A proline on a loop of the target, a cupin domain-containing protein from Actinomycetes, lies amid the site considered here, with aromatic and charged side chains nearby. The binder is a 63-residue miniprotein that meets this surface with two helices. None of these designs has been made or assayed, so all structures and binding effects are predictions.

Target sequence: MSIPPEAAAHDLAPHPEGGWYRRTWTSPVVVDTPRGARPSATAILYLLDGVSARHRVASAEVWLWHSGSPVELTVDDVPVVLDAARPQQVVGAGVWQSARLLGPEPALVSCVVSPGFDFADFEMA

Starting binder: SNEEDYNREEIEMLEFKAKSIAKDIAKLKSGKASKKEQRAALERIKLFSEKISITASMLIKKL

In silico complex, binder last:
Amino acid sequence: MSIPPEAAAHDLAPHPEGGWYRRTWTSPVVVDTPRGARPSATAILYLLDGVSARHRVASAEVWLWHSGSPVELTVDDVPVVLDAARPQQVVGAGVWQSARLLGPEPALVSCVVSPGFDFADFEMA
Amino acid sequence: SNEEDYNREEIEMLEFKAKSIAKDIAKLKSGKASKKEQRAALERIKLFSEKISITASMLIKKL
């Protein structure tokens, strides 16, 4: 497994689902949820250089495409393409998702999770 | 600090991967996994081990 130059440039680490990430923001506002207290939101910078394996999170997630190749994001078996013309997509809480790169250039995105991400809420298929 | 929060999160992500590996090893030890399931478990173990190695290397550089 080699580190893409873009991942090194942003100090990104490998994500269990695939791709490379770094937590960039944890909201200081705390909310109560049925699964415990969570930040009201968290954000990561995420570089997709192949496949994001099938996974789900108990909170809603927003994908925000910034640059690179288009990304095919599959939400509950329905594919959508993220690119400059359509940079944003919400994945509802508990909904299975996966993603793949549609070209040779790694895609840079942000992912915002609200209520904030906790790996206790994270499940891979 | 942001660096301390980053390191804490990366340690939690190491733990997630380690638990996944342990779960896959338990599946292999059970004697109940099909050959397809055994291959999938071994492939995940290989992949997560590589990711753990990279994360550990990044954290060592920050010491």

At the start, binder helix 1 lies against target P16, Y21, R22, R23 and F119, while helix 2 follows target D11 through P16 and reaches M1. Each mutant is compared with the baseline, the best design so far.

## Aspartate at position 6

What does Y6D, in helix 1, do to binding?

It is predicted to make little difference, and the baseline stays. Tyrosine rests against target R22, whereas aspartate finds no lasting partner, which suggests that the ring contributes little.

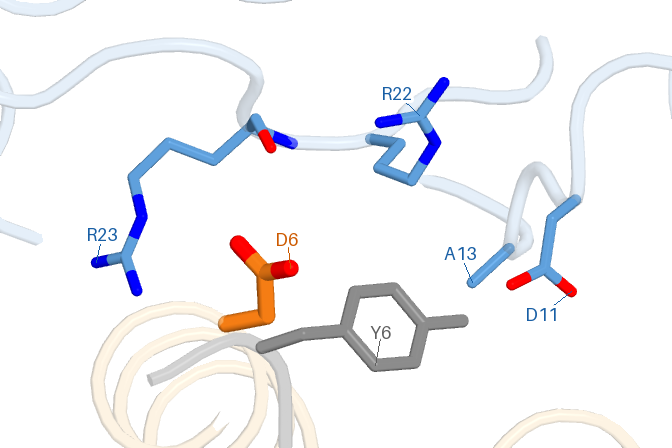
Y6D near target R22 and R23, with the old side chain gray, the new one orange and target residues blue. In every panel, a dashed line is a polar contact in that particular model; only those that persist from model to model count as bonds in the text.

## Positions 48 and 50

How does helix 2 take F48Y+E50P?

The pair is expected to hurt binding and is dropped. In the baseline, binder F48 touches target P16 and binder E50 grazes target M1, but the mutant cannot be placed reliably. Proline may disrupt the helix, though its effect cannot be separated from the tyrosine's.

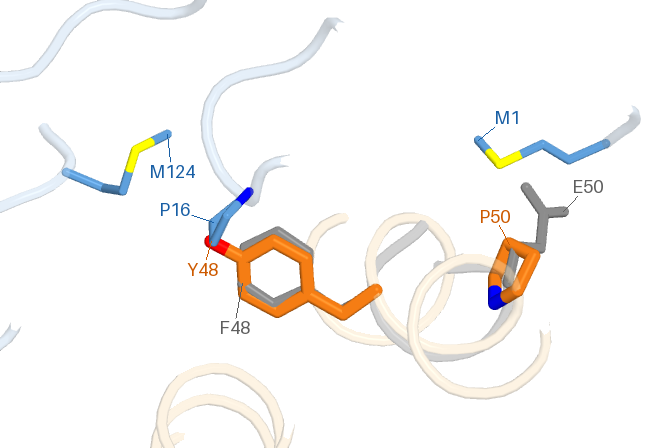
F48Y+E50P beside target M1, P16 and M124.

## Asparagine at position 6

What happens with the neutral amide of Y6N?

This mutation is predicted to improve binding and joins the baseline. Packing against target R22 gives way to a hydrogen bond with the backbone of target R23, although binder E10 and K62 lose contacts. Asparagine's side chain can donate a hydrogen bond and aspartate's cannot, which may explain their different results.

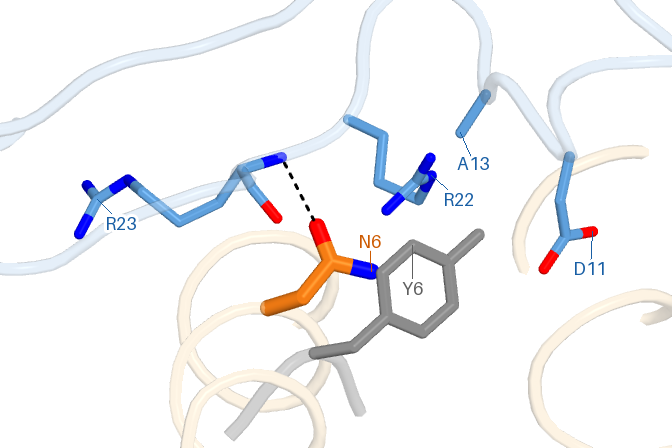
Y6N with target R22 and R23.

## Aromatics at positions 9 and 13

How does E9W+M13Y fare in helix 1?

Affinity is expected to fall sharply, so neither mutation is kept. Binder E9 forms a salt bridge with target R23, and binder M13 nestles among target H15, P16, Y21 and F119. The mutant has no dependable docked arrangement; two large rings may crowd this patch, but either could be responsible.

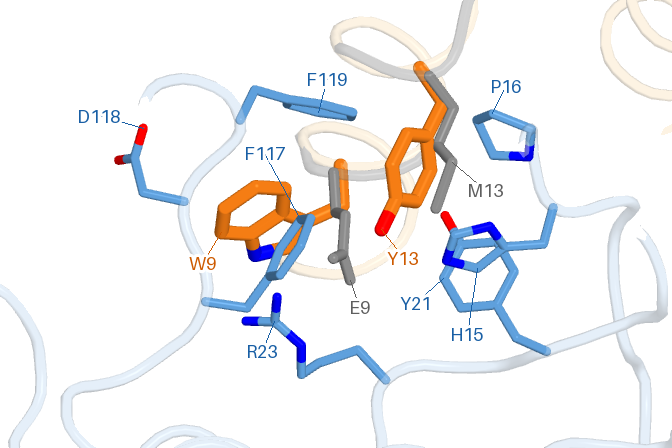
E9W+M13Y among target P16, Y21, R23 and F119.

## Valine at position 51

What follows from K51V in helix 2?

It is predicted to impair binding severely and is set aside. Lysine lies along target M1 and P14 and hydrogen-bonds to the backbone of target H15. With valine, the binder's placement becomes uncertain, plausibly because valine has neither the reach nor the polar tip.

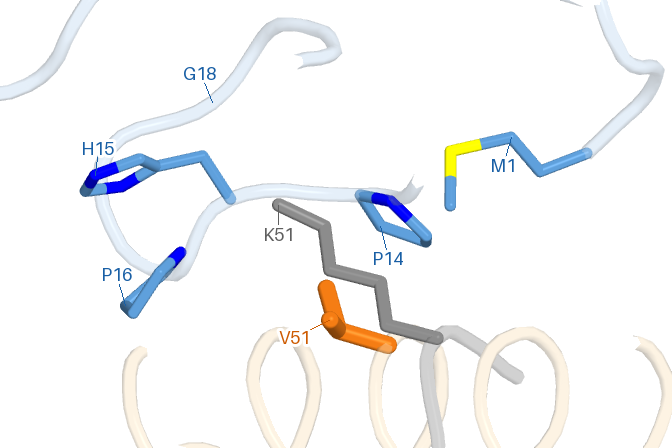
K51V beside target M1, P14 and H15.

## Proline at position 2

Does N2P, in the binder's opening loop, alter binding?

Predicted binding is essentially unchanged, and the baseline stands. A hydrogen bond to the backbone of target T24 disappears, but so near a potentially mobile chain end it may be worth little.

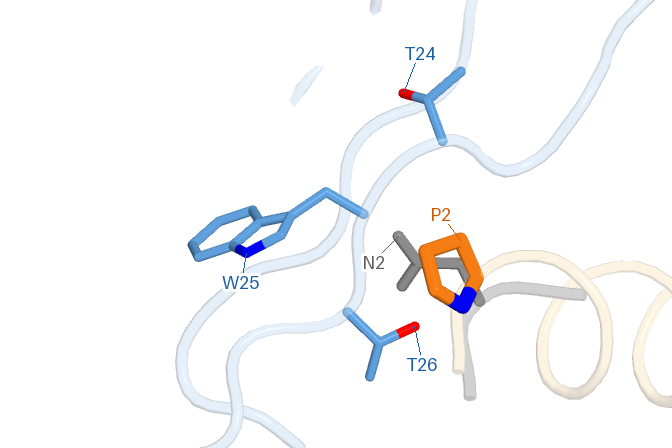
N2P near target T24, W25 and T26.

## Phenylalanine at position 13

What is the effect of M13F on its own?

It is expected neither to help nor to hurt, so methionine stays. The ring keeps methionine's partners and also reaches target F117 and F122. An aromatic residue can apparently fit here, yet the wider contact brings no predicted gain.

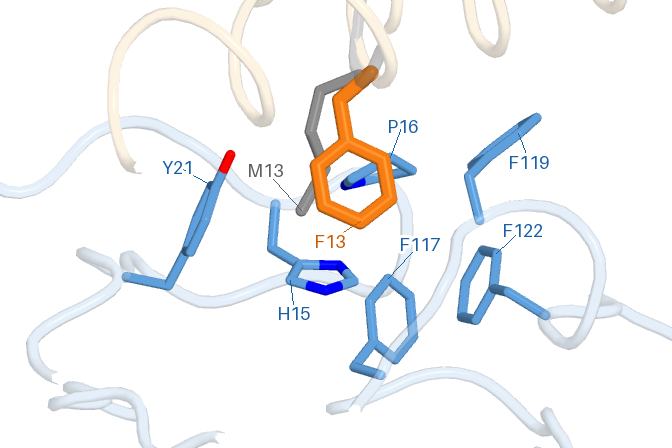
M13F among target P16, Y21, F117, F119 and F122.

## Lysine at position 58

How does the design respond to M58K, late in helix 2?

The mutation is predicted to diminish binding greatly and is discarded. Methionine covers target D11, L12 and A13, while the lysine mutant yields no trustworthy complex. Despite the nearby aspartate, this patch seems to prefer a nonpolar side chain to a charge that is costly to remove from water.

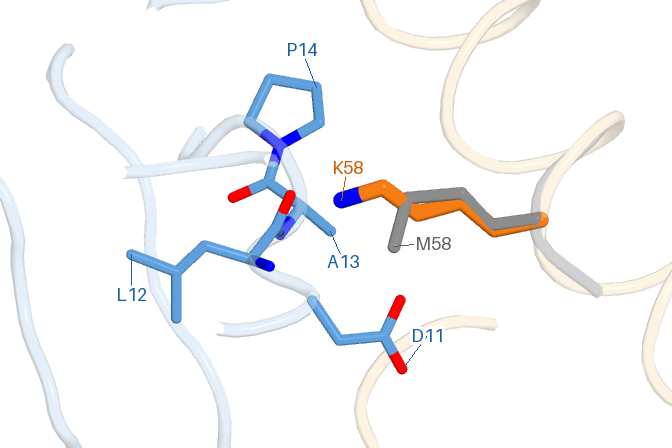
M58K laid onto the earlier design's pose, beside target D11, L12 and A13.

## Positions 9 and 16

What comes of shortening two helix 1 side chains with E9D+F16V?

Expected affinity stays about level, and the baseline is retained. Aspartate preserves the salt bridge to target R23 and touches target F119. Valine keeps target P16 but loses phenylalanine's contacts with target F119, F122 and M124. One mutation might offset the other, though the pair cannot establish that.

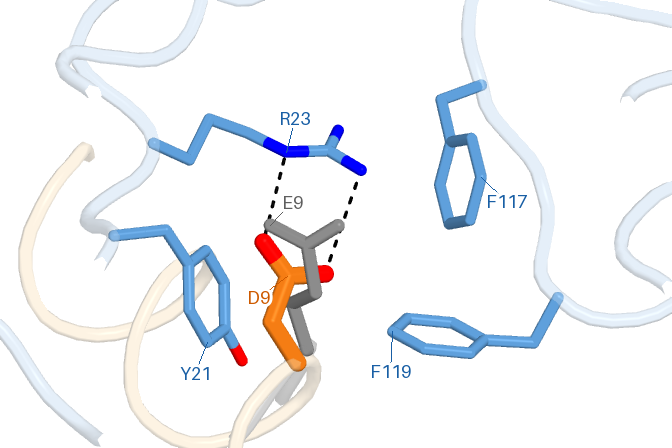
The E9D mutation with target Y21, R23 and F119.

## Tyrosine at position 51

How does the aromatic side chain of K51Y compare with lysine?

It is expected to reduce affinity steeply, so lysine remains. No convincing bound structure emerges to replace the contacts with target M1, P14 and H15. Together with valine, this suggests a need for a slender, flexible chain ending in a hydrogen-bond donor.

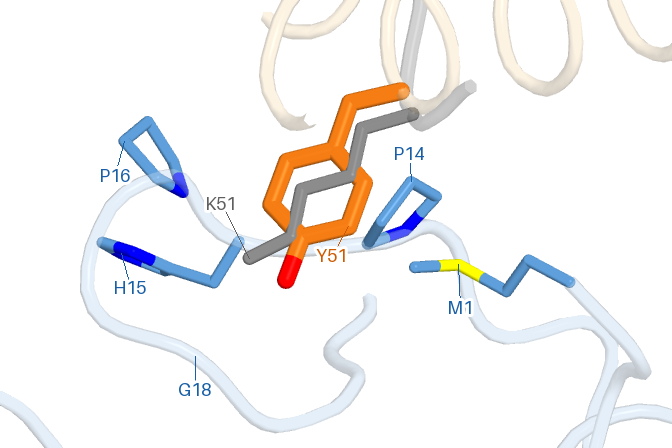
K51Y next to target M1, P14 and H15.

## Positions 9 and 10

What does E9D+E10Q do in helix 1?

The pair is predicted to boost binding substantially, and both mutations join Y6N in the baseline. Binder D9 keeps the salt bridge with target R23 and adds a hydrogen bond to target Y21. Binder Q10 packs against and hydrogen-bonds to the same tyrosine, which E10 only brushed, and binder K62 regains its salt bridge with target D11. Closer engagement of the tyrosine is a plausible cause, but neither mutation can take sole credit.

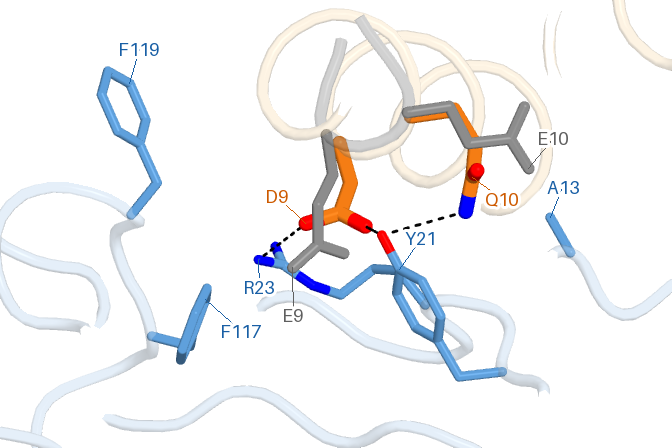
E9D+E10Q around target A13, Y21 and R23.

## Isoleucine at position 16

What results when F16I exchanges a ring for a branched chain?

Binding is predicted to be badly impaired, and phenylalanine stays. Isoleucine still touches target P16, F119 and F122 but misses target M124, and binder F48 loses target P16. These contacts do not fully explain the drop, since the smaller valine is tolerated alongside E9D on an earlier baseline.

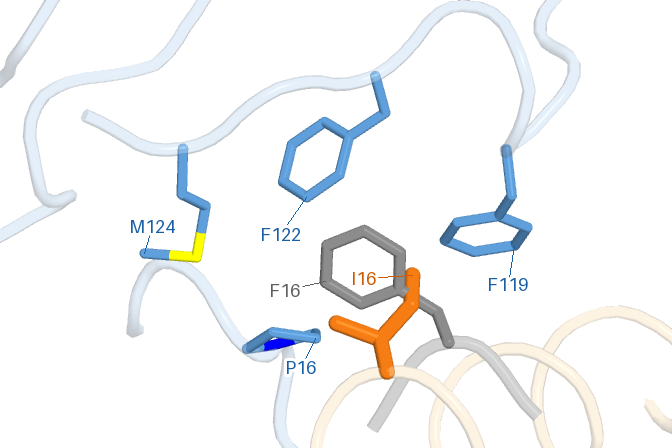
F16I among target P16, F119, F122 and M124.

## Methionine at position 17

How does removing a helix 1 charge with K17M play out?

It is expected to enhance affinity and is carried forward. Methionine gives up lysine's hydrogen bond to the backbone of target P14 but still leans on target P16, whose nonpolar ring may prefer an uncharged neighbor. A close approach of like charges, binder E12 and target D118, also disappears.

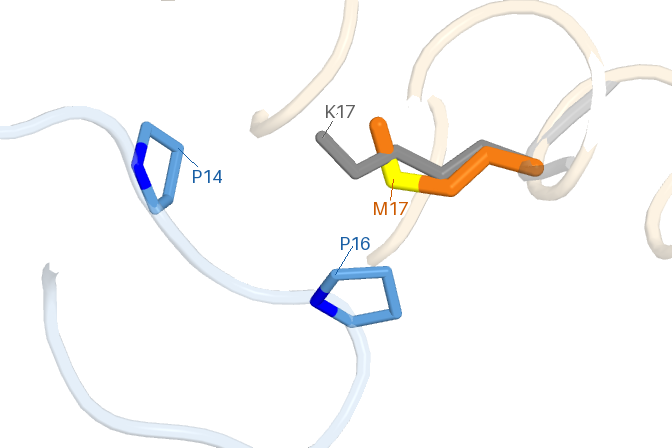
K17M beside target P14 and P16.

## Serine at position 16

Where does the small, polar F16S leave the design?

A large loss of affinity is predicted, and the mutant is rejected. Serine holds none of phenylalanine's contacts with target P16, F119, F122 and M124, probably leaving that hydrophobic patch uncovered. Binder D9 also loses its hydrogen bond to target Y21, and binder K62 its salt bridge.

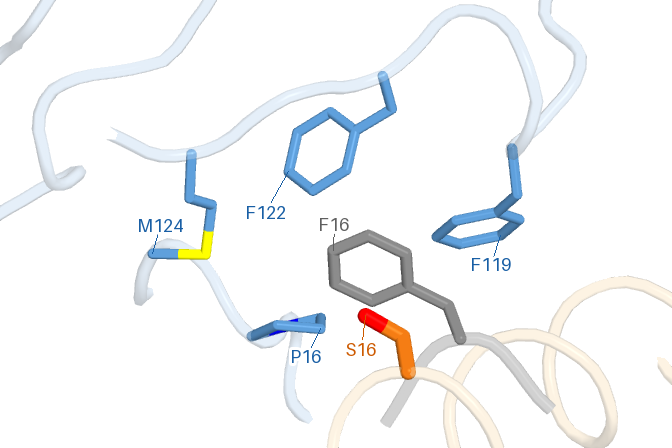
F16S facing target P16, F119, F122 and M124.

## Leucine at positions 9 and 48

What does D9L+F48L, one mutation in each helix, bring?

No clear change in binding is expected, so the baseline holds. Binder L9 forfeits the hydrogen bond to target Y21 and the salt bridge to target R23, yet packs against both and target F117. Binder L48 touches target P16 as phenylalanine does. Nonpolar packing may make up for the lost polar bonds.

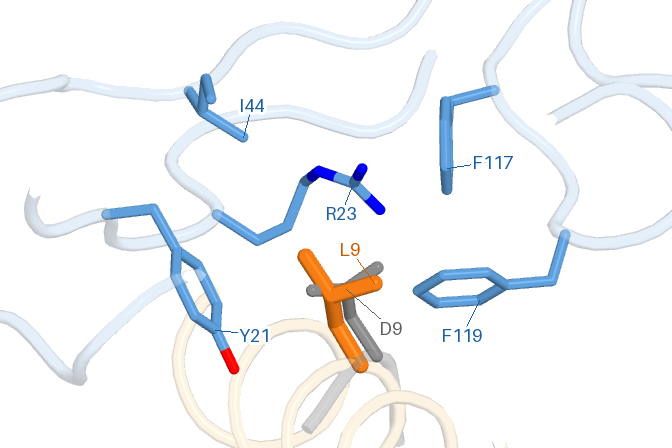
The D9L mutation near target Y21, R23 and F117.

## Positions 12 and 13

What happens when E12G+M13A trims helix 1?

The pair is expected to help binding and becomes the baseline. Binder position 12 only skims target F119 before and after, while alanine keeps target P16 and F119 but loses target Y21. The contacts offer no clear reason. Less bulk, or less negative charge near target D118, might contribute, but neither mutation is tested alone.

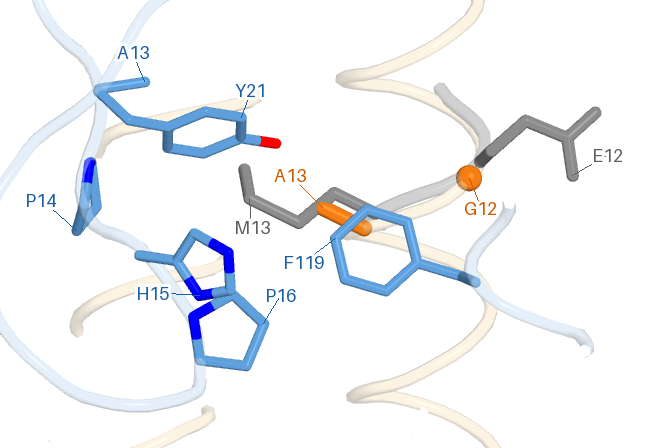
E12G+M13A beside target P16, Y21 and F119.

## What this target wants

The best design overall carries Y6N+E9D+E10Q+E12G+M13A+K17M. It is predicted to bind far better than the start, with a confidently modelled interface.

Final binder: SNEEDNNRDQIGALEFMAKSIAKDIAKLKSGKASKKEQRAALERIKLFSEKISITASMLIKKL

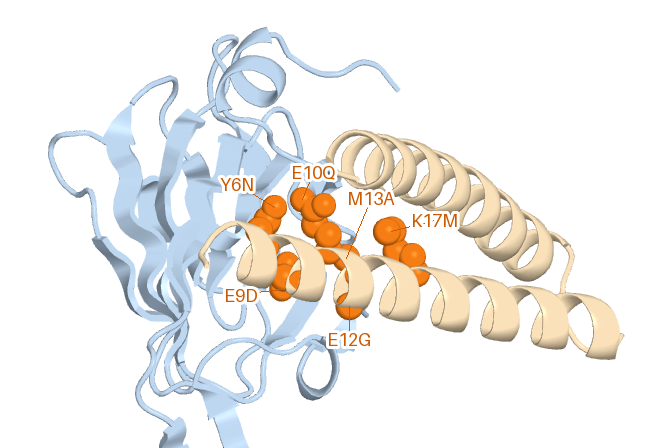
The final complex, with the target pale blue, the binder pale orange and side chains that differ from the start as orange spheres.

The predictions favor nonpolar cover for target P16, supplied by binder A13, F16, M17 and F48. Phenylalanine is the best-supported choice at binder position 16, where it also spans target F119, F122 and M124, while position 13 needs little bulk.

Along target Y21 to R23, they favor asparagine at binder position 6 for a backbone hydrogen bond, and aspartate at 9 paired with glutamine at 10, although the glutamine has no steady contact in the final model. On helix 2, they favor lysine at 51 to reach the target backbone and methionine at 58 over target D11 to A13. Binder I54, never varied, packs between them against target M1, P14 and W20.

The predictions argue against valine or tyrosine at binder position 51, lysine at 58, and serine or isoleucine at 16, as well as the combinations E9W+M13Y and F48Y+E50P.